Q: The target is cytochrome c from Gammaproteobacteria, with this sequence: MTHSFFRTVIITLMLSPGAFAAEPAQTGNAHDARQAIVLDSEERAVVLTEMRIFLQSVQQVTEGISNDDMDRVATAARQSGRNAQGAMPASLPGKLPVAFKKLGFDTHAKFDALALDAEQLGDGGHALEQLGQLLNNCVTCHAAFRFEVSAGEHPDAAR

The starting design is a 65-residue minibinder: MSELMYKLGEELYEELKDKFPELSKNAFTMSFMDLADILEDDGEPTDEEEAREKFEEVRKYLEKQ

Computed backbone of the complex, before any changes:
Amino acid sequence: MTHSFFRTVIITLMLSPGAFAAEPAQTGNAHDARQAIVLDSEERAVVLTEMRIFLQSVQQVTEGISNDDMDRVATAARQSGRNAQGAMPASLPGKLPVAFKKLGFDTHAKFDALALDAEQLGDGGHALEQLGQLLNNCVTCHAAFRFEVSAGEHPDAAR
Amino acid sequence: MSELMYKLGEELYEELKDKFPELSKNAFTMSFMDLADILEDDGEPTDEEEAREKFEEVRKYLEKQ
Repeated sequence: MTHSFFRTVIITLMLSPGAFAAEPAQTGNAHDARQAIVLDSEERAVVLTEMRIFLQSVQQVTEGISNDDMDRVATAARQSGRNAQGAMPASLPGKLPVAFKKLGFDTHAKFDALALDAEQLGDGGHALEQLGQLLNNCVTCHAAFRFEVSAGEHPDAAR
Repeated sequence: MSELMYKLGEELYEELKDKFPELSKNAFTMSFMDLADILEDDGEPTDEEEAREKFEEVRKYLEKQ
């Protein structure tokens, strides 16, 4: 007798992105509110290697500015520019939040700009300003994100 | 999709490499993949049709540089 046309279904949708896996798994952490980025061991190693190279470049740029050695500044900055990126596993980009990718993209571009201006202008004050702007990216990213290793890649943590 | 986007970035490199002689194939491809996610602030594509739309968005962006 009645037609139950409740089909209303539409889905509402989706207001939560979990169905699209758009957000990495959030794991509970009692004292760390940063967004967890869940990577396997190879993916994490690639990112951490890049982070160590960034720190090396920052240290060498800072030392070069202090010694007024602008050729050294340019070489150190280019070490972390766009061409210095290694190949990455094809699975890695989809695991990184868009905001993380924006900061990484801008950081490599700022290292290239610093290298170019050091070569063209030779001005330590200008290089220091560029370094300060670049370091804002480091501070922002390290305040927002942390890495966790996938449970399937953590074989013997328990015993 | 990341594997498809990586391949599309390499294809776009072969189309545009003369315009960006300072970028290696790897550097260009990494920039393509980042730009594809960044330009519309909407993340990785969900199917091949969306991937091709992002390819065209990035191509247009880079042709203006």

What is the site like?

A: It runs from the target's Arg82 to Phe105, across helices and a loop. Met88, Pro93 and Phe105 offer nonpolar surface, Asn83 and Gln85 are polar, and Arg82, Lys101 and Lys102 are positively charged. Residues numbered 82 or higher are always the target's here, and lower ones the binder's. Every structure and binding effect is a computed estimate, not a measurement.

Q: The binder's Ala27 rests against the target's Arg82 and Asn83, and Asp34 and Leu35 against Phe105. Does A27L with D34S and L35F improve complementarity?

A: No, predicted binding worsens, so the start remains the working design. No reliable pose emerges. Two larger side chains may crowd the interface, but no single swap can be blamed.

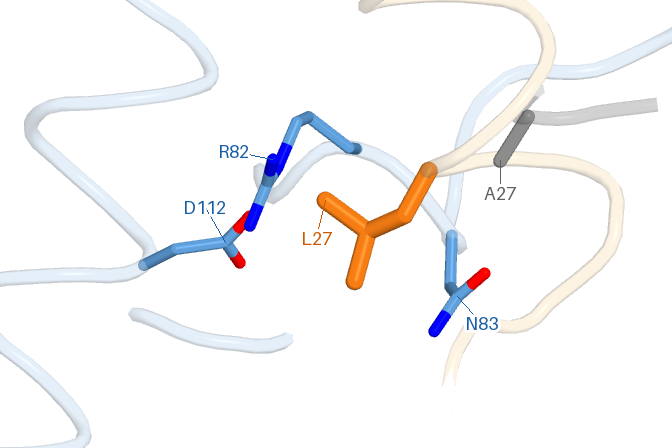
A27L is laid onto the earlier pose, with the old side chain gray, the new one orange, and target Arg82, Asn83 and Asp112 blue. Only one of the repeated predictions is pictured each time, with dashes for its possible hydrogen bonds; the text goes by what most predictions agree on, which may be fewer bonds.

Q: Ser31, on the binder's second helix, only grazes Arg82 and Phe105. Say we engineer in S31R. Gain, loss, or no real change?

A: A predicted loss, and the swap is dropped. The variant's placement is uncertain, but a long, positive side chain could be repelled by the target's Arg82.

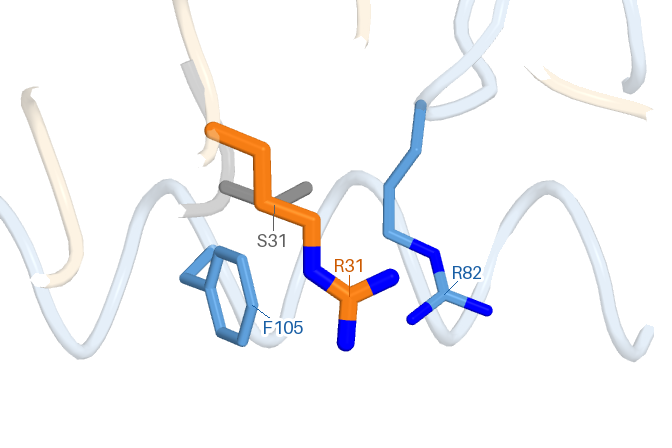
S31R is shown with target Arg82 and Phe105.

Q: The binder's Met30 touches Met88, Asp34 touches Phe105, and Asp47, in a loop, has no lasting contact. What happens to binding with M30W, D34I and D47S?

A: It is predicted to go up greatly, and this becomes the working design. Trp30 spreads over the target's Gln85, Met88, Pro89, Leu92 and Pro93, while Ile34 meets Pro93, Lys101 and Phe105. Ser47 stays out of contact. Elsewhere, binder Tyr6, Leu23 and Asn26 gain packing, while Glu22 and Asn26 lose hydrogen bonds. Better coverage of nonpolar surface probably explains the gain, though this round doesn't separate the swaps.

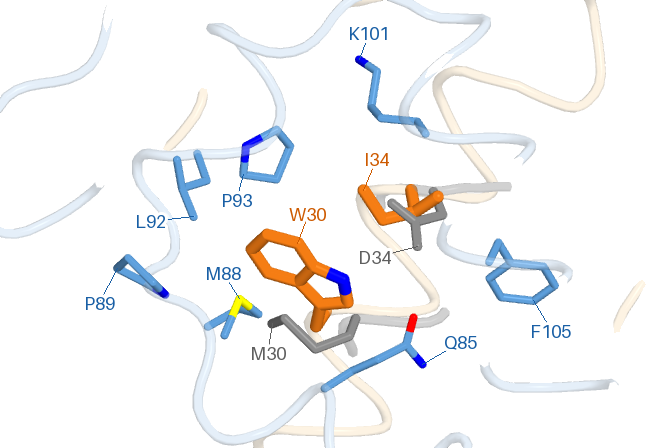
M30W and D34I are shown with target residues including Met88, Pro93 and Phe105.

Q: The binder's Tyr6, on the first helix, lies against Ala90, Leu35 against Phe105, and loop residue Glu44 against Gly94. Would Y6F, L35M and E44A be a gain or a loss?

A: A large computed loss, so none is kept. Phe6 leaves Ala90, Ala44 hardly reaches Gly94, and Met35 still meets Phe105. The lost packing may outweigh the hydrogen bonds that binder Ser2 and Asn26 gain.

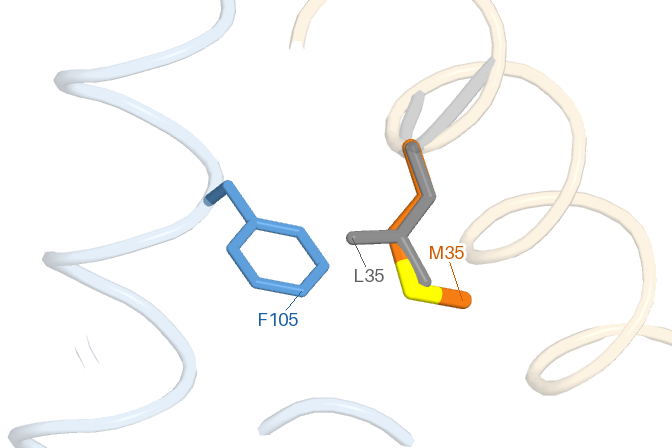
L35M is shown with target Phe105, the old binder laid onto the new pose.

Q: In the working design, Tyr6 touches Ala90, Ser31 hydrogen-bonds to Gln85, and Leu35 touches Phe105. Does the Y6W, S31A, L35R variant hold on more tightly?

A: Seemingly not; its modelled grip loosens sharply, and it is set aside. It has no dependable pose. Putting a charge where leucine covers Phe105 is one plausible cost.

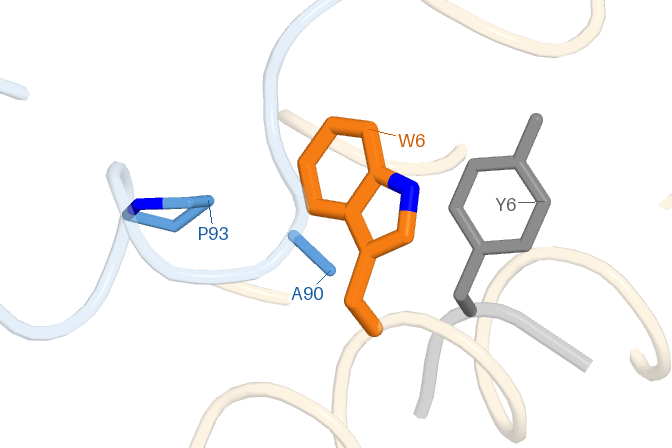
Y6W is shown with target Ala90 and Pro93.

Q: Asn26, early in the binder's second helix, sits against Gly86. Can you tell me how binding shifts, if at all, with N26G?

A: It shifts upward in the prediction, and Gly26 joins the working design. It only brushes Gln85 and Gly86, and binder Ser31 loses its hydrogen bond to Gln85. The contacts don't explain the gain; perhaps removing the side chain eases the fit against the target's loop.

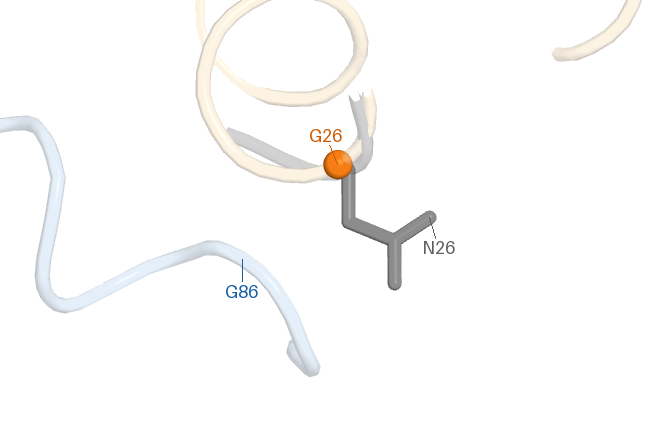
N26G is shown with target Gly86.

Q: In a binder loop, Glu22 grazes Asn83 and Ser24 hydrogen-bonds to it, while Met33, on the second helix, covers Ala90 and Pro93. Do E22D, S24T and M33F improve complementarity?

A: No, predicted binding worsens greatly, and the working design stands. Asp22 gains a backbone hydrogen bond to Asn83, and Thr24 and Phe33 keep the old contacts, but binder Leu23 slips off Asn83. These modest changes don't account for so large a drop.

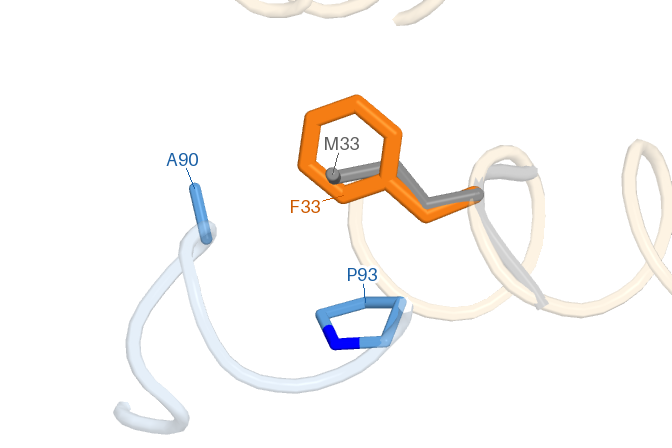
M33F is shown with target Ala90 and Pro93.

Q: The binder's Ser31 skims Arg82 and Phe105, Ile34 meets Pro93, Lys101 and Phe105, and Glu57, on the third helix, has no stable target partner. Say we introduce S31L, I34H and E57S. Gain, loss, or no real change?

A: A large predicted loss, with no trustworthy pose, so all are discarded. Polar histidine may suit isoleucine's nonpolar niche poorly, or Leu31 may crowd Arg82.

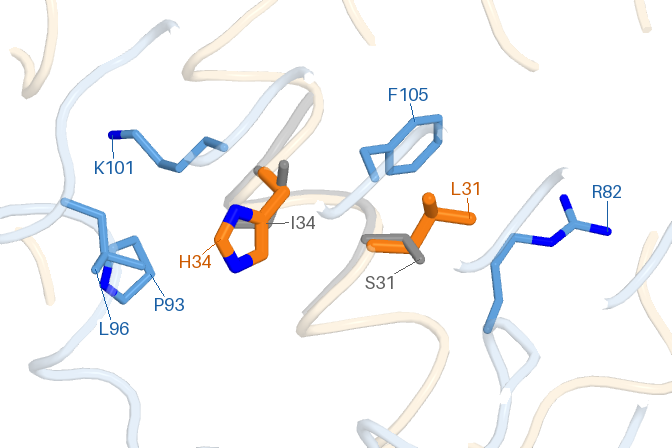
I34H and S31L are laid onto the earlier pose near target Arg82, Pro93, Lys101 and Phe105.

Q: The binder's Met33 touches Ala90 and Pro93, Leu35 touches Phe105, and loop residue Asp41 forms a salt bridge with Lys102. What happens with M33Q, L35V and D41N?

A: Binding is expected to go far down, so nothing carries forward. Gln33 keeps Pro93 but loses Ala90, Val35 still reaches Phe105, and neutral Asn41 gives up the salt bridge. Lost packing and lost charge pairing could both contribute.

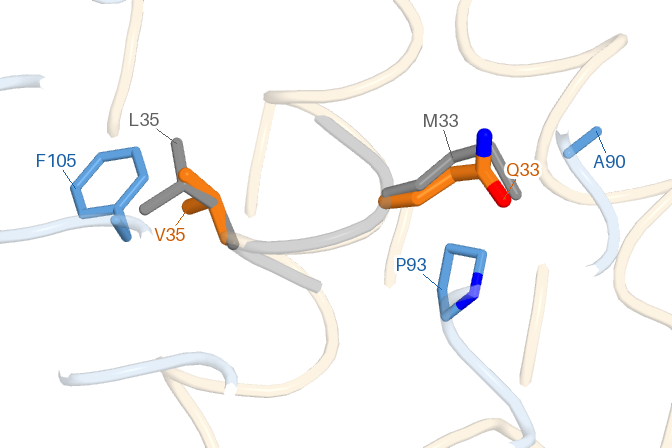
M33Q and L35V are shown with target Ala90, Pro93 and Phe105.

Q: The binder's Leu23 leans on Arg82 and Asn83, Leu35 on Phe105, and Asp37 pairs with Lys101. Would L23I, L35F and D37N be a gain or a loss?

A: A heavy predicted loss, leaving the working design as it is. The new contacts are uncertain. Asparagine cannot form aspartate's salt bridge, which may matter, as may the reshaped nonpolar side chains.

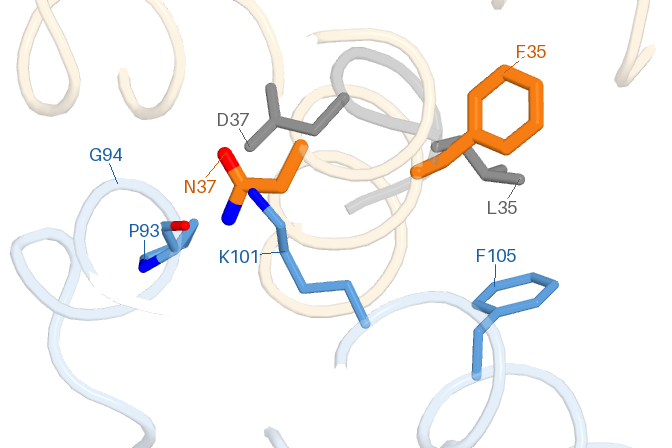
D37N and L35F are laid onto the earlier pose near target Lys101 and Phe105.

Q: The binder's Tyr6 contacts Ala90, Ser31 lightly touches Arg82 and Phe105, and Glu44 contacts Gly94. Does the Y6K, S31D, E44F variant hold on more tightly?

A: Seemingly yes; predicted binding improves, and it becomes the working design. Asp31 forms a salt bridge with Arg82 and rests on Phe105, Phe44 covers Pro93 and Gly94, and Lys6 keeps Ala90. Binder Ser2 also gains a hydrogen bond to Ala90's backbone. Charge pairing at position 31 would fit the earlier loss with arginine, but Phe44's ring could contribute too.

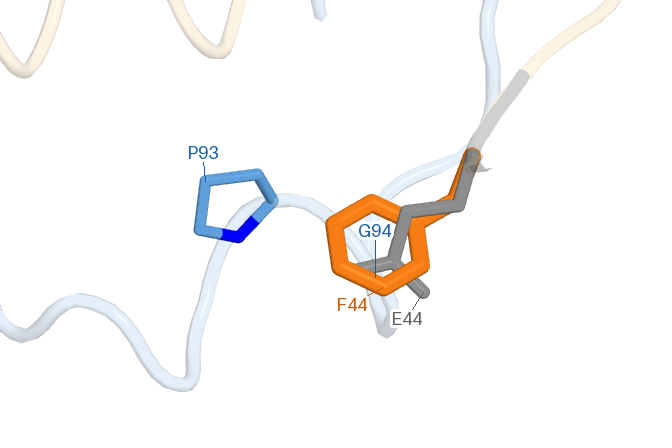
E44F is shown with target Pro93 and Gly94.

Q: Now the binder's Ala27 touches Asn83, Asp37 pairs with Lys101, and Ile38 lies against Lys101, Lys102 and Phe105. How does binding shift, if at all, with A27S, D37E and I38Y?

A: It shifts steeply downward in the prediction, and the swaps are dropped. With no settled pose the cause is unclear, though tyrosine may be too bulky for isoleucine's place.

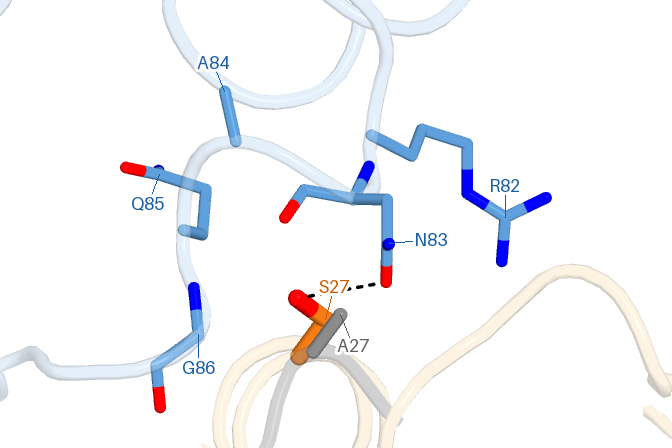
A27S is shown with target Arg82 through Gly86.

Q: The binder's Ser2 hydrogen-bonds to Ala90's backbone, Glu22 grazes Asn83, and Ile38 meets both lysines and Phe105. Do S2L, E22Q and I38V improve complementarity?

A: No, computed binding is much worse, so none stays. Leu2 trades the hydrogen bond for contact with Ser91, Gln22 still grazes Asn83, and the shorter Val38 misses Phe105. Binder Lys6 also loses Ala90, and Phe44 loses Pro93. These losses probably add up.

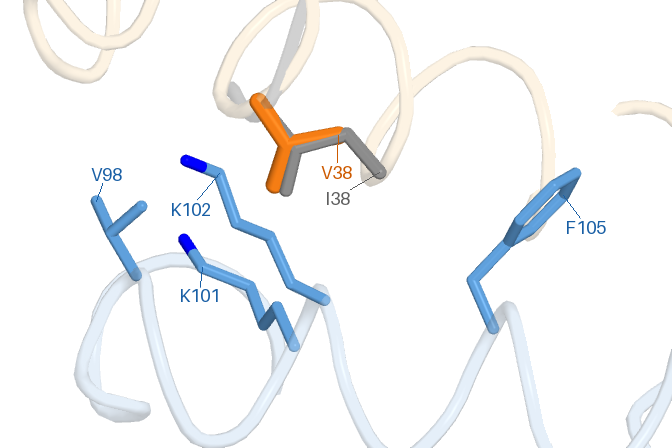
I38V is shown with target Val98, Lys101, Lys102 and Phe105.

Q: The binder's Ser24 hydrogen-bonds to Asn83 through both backbone and side chain. Say we make S24L alone. Gain, loss, or no real change?

A: A large predicted loss, so serine stays. No convincing pose forms. Leucine lacks the hydroxyl, and its bulk may also disrupt the backbone bond.

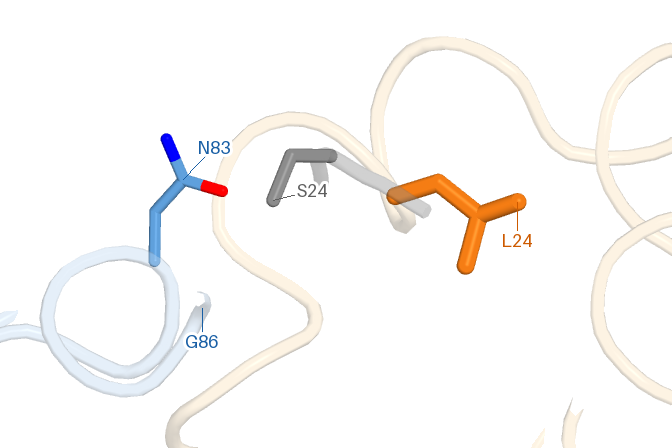
S24L is laid onto the earlier pose near target Asn83 and Gly86.

Q: The binder's Ala27 touches Asn83, Ile34 sits among Pro93, Lys101 and Phe105, and Asp37 pairs with Lys101. What happens with A27S, I34L and D37E?

A: Predicted binding falls a long way, with no clear pose, and the working design is unchanged. A27S and D37E also appear together in an earlier losing round, so added polarity at 27 or extra length at 37 may be costly, but neither is tested alone.

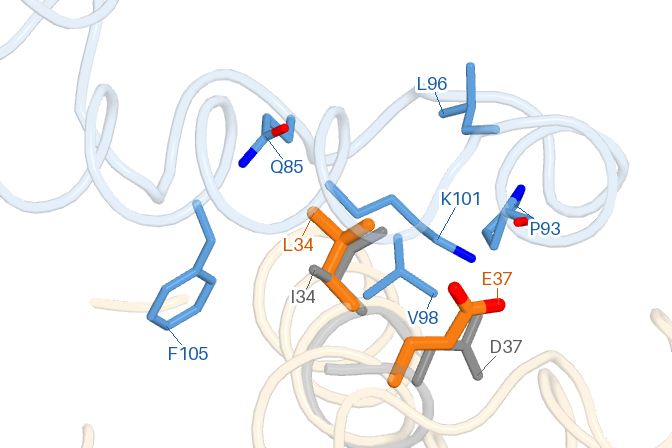
I34L and D37E are laid onto the earlier pose near target Pro93, Lys101 and Phe105.

Q: The binder's Trp30 hydrogen-bonds to Gln85 and lies across it, Met88, Leu92 and Pro93. Would W30A be a gain or a loss?

A: A large modelled loss, so tryptophan stays. Ala30 still touches Gln85 and Met88 but loses Leu92, Pro93 and the hydrogen bond, while binder Ser2 adds packing against Ala90. This lone swap suggests that the broad indole ring is an anchor.

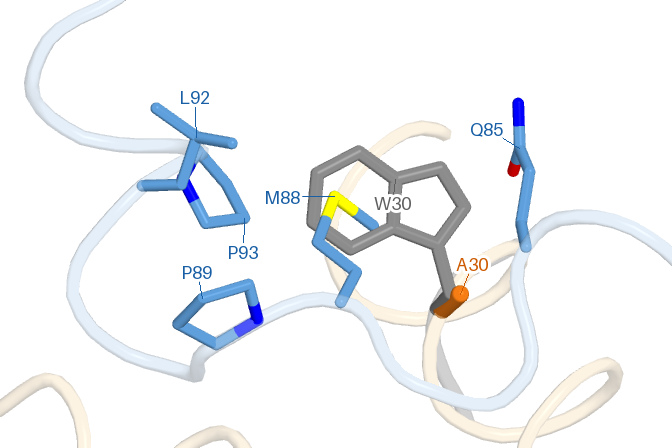
W30A is shown with target Gln85, Met88, Pro89, Leu92 and Pro93.

Q: Which design comes out best overall?

A: The one carrying Y6K, N26G, M30W, S31D, D34I, E44F and D47S. It is predicted to bind far better than the start, with a confidently modelled interface. Its sequence is: MSELMKKLGEELYEELKDKFPELSKGAFTWDFMILADILEDDGFPTSEEEAREKFEEVRKYLEKQ

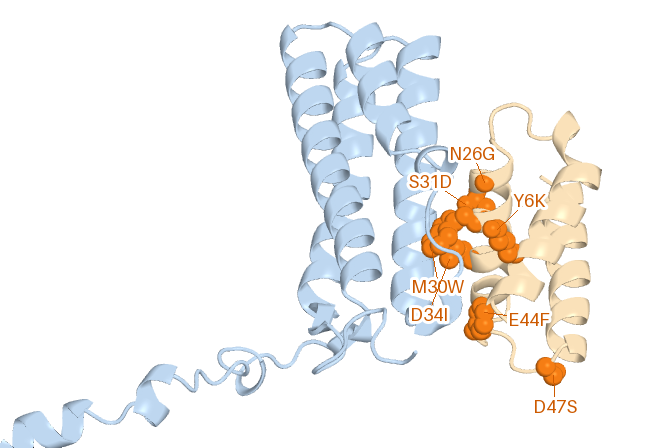
The whole final complex is shown with the target pale blue, the binder pale orange, and side chains that differ from the start as orange spheres.

Q: So what does this target want from a binder?

A: The predictions favor a nonpolar face on the binder's second helix: tryptophan at 30 over the target's Met88, Leu92 and Pro93, Met33 beside Ala90 and Pro93, and Ile34, Leu35 and Ile38 around Phe105. Binder Phe44 extends that cover to Gly94.

Around this face they favor aspartates at 31, 37 and 41, paired with the target's Arg82, Lys101 and Lys102, although several of these preferences rest on combined swaps. Small binder residues complete the fit: Ser24 bonding to Asn83, Ser2 to Ala90's backbone, glycine at 26 and alanine at 27.

The clearest things to avoid are shrinking Trp30 to alanine, putting leucine at 24, and facing the target's Arg82 with another arginine. Even conservative swaps deserve caution, since in combination they repeatedly weaken predicted binding.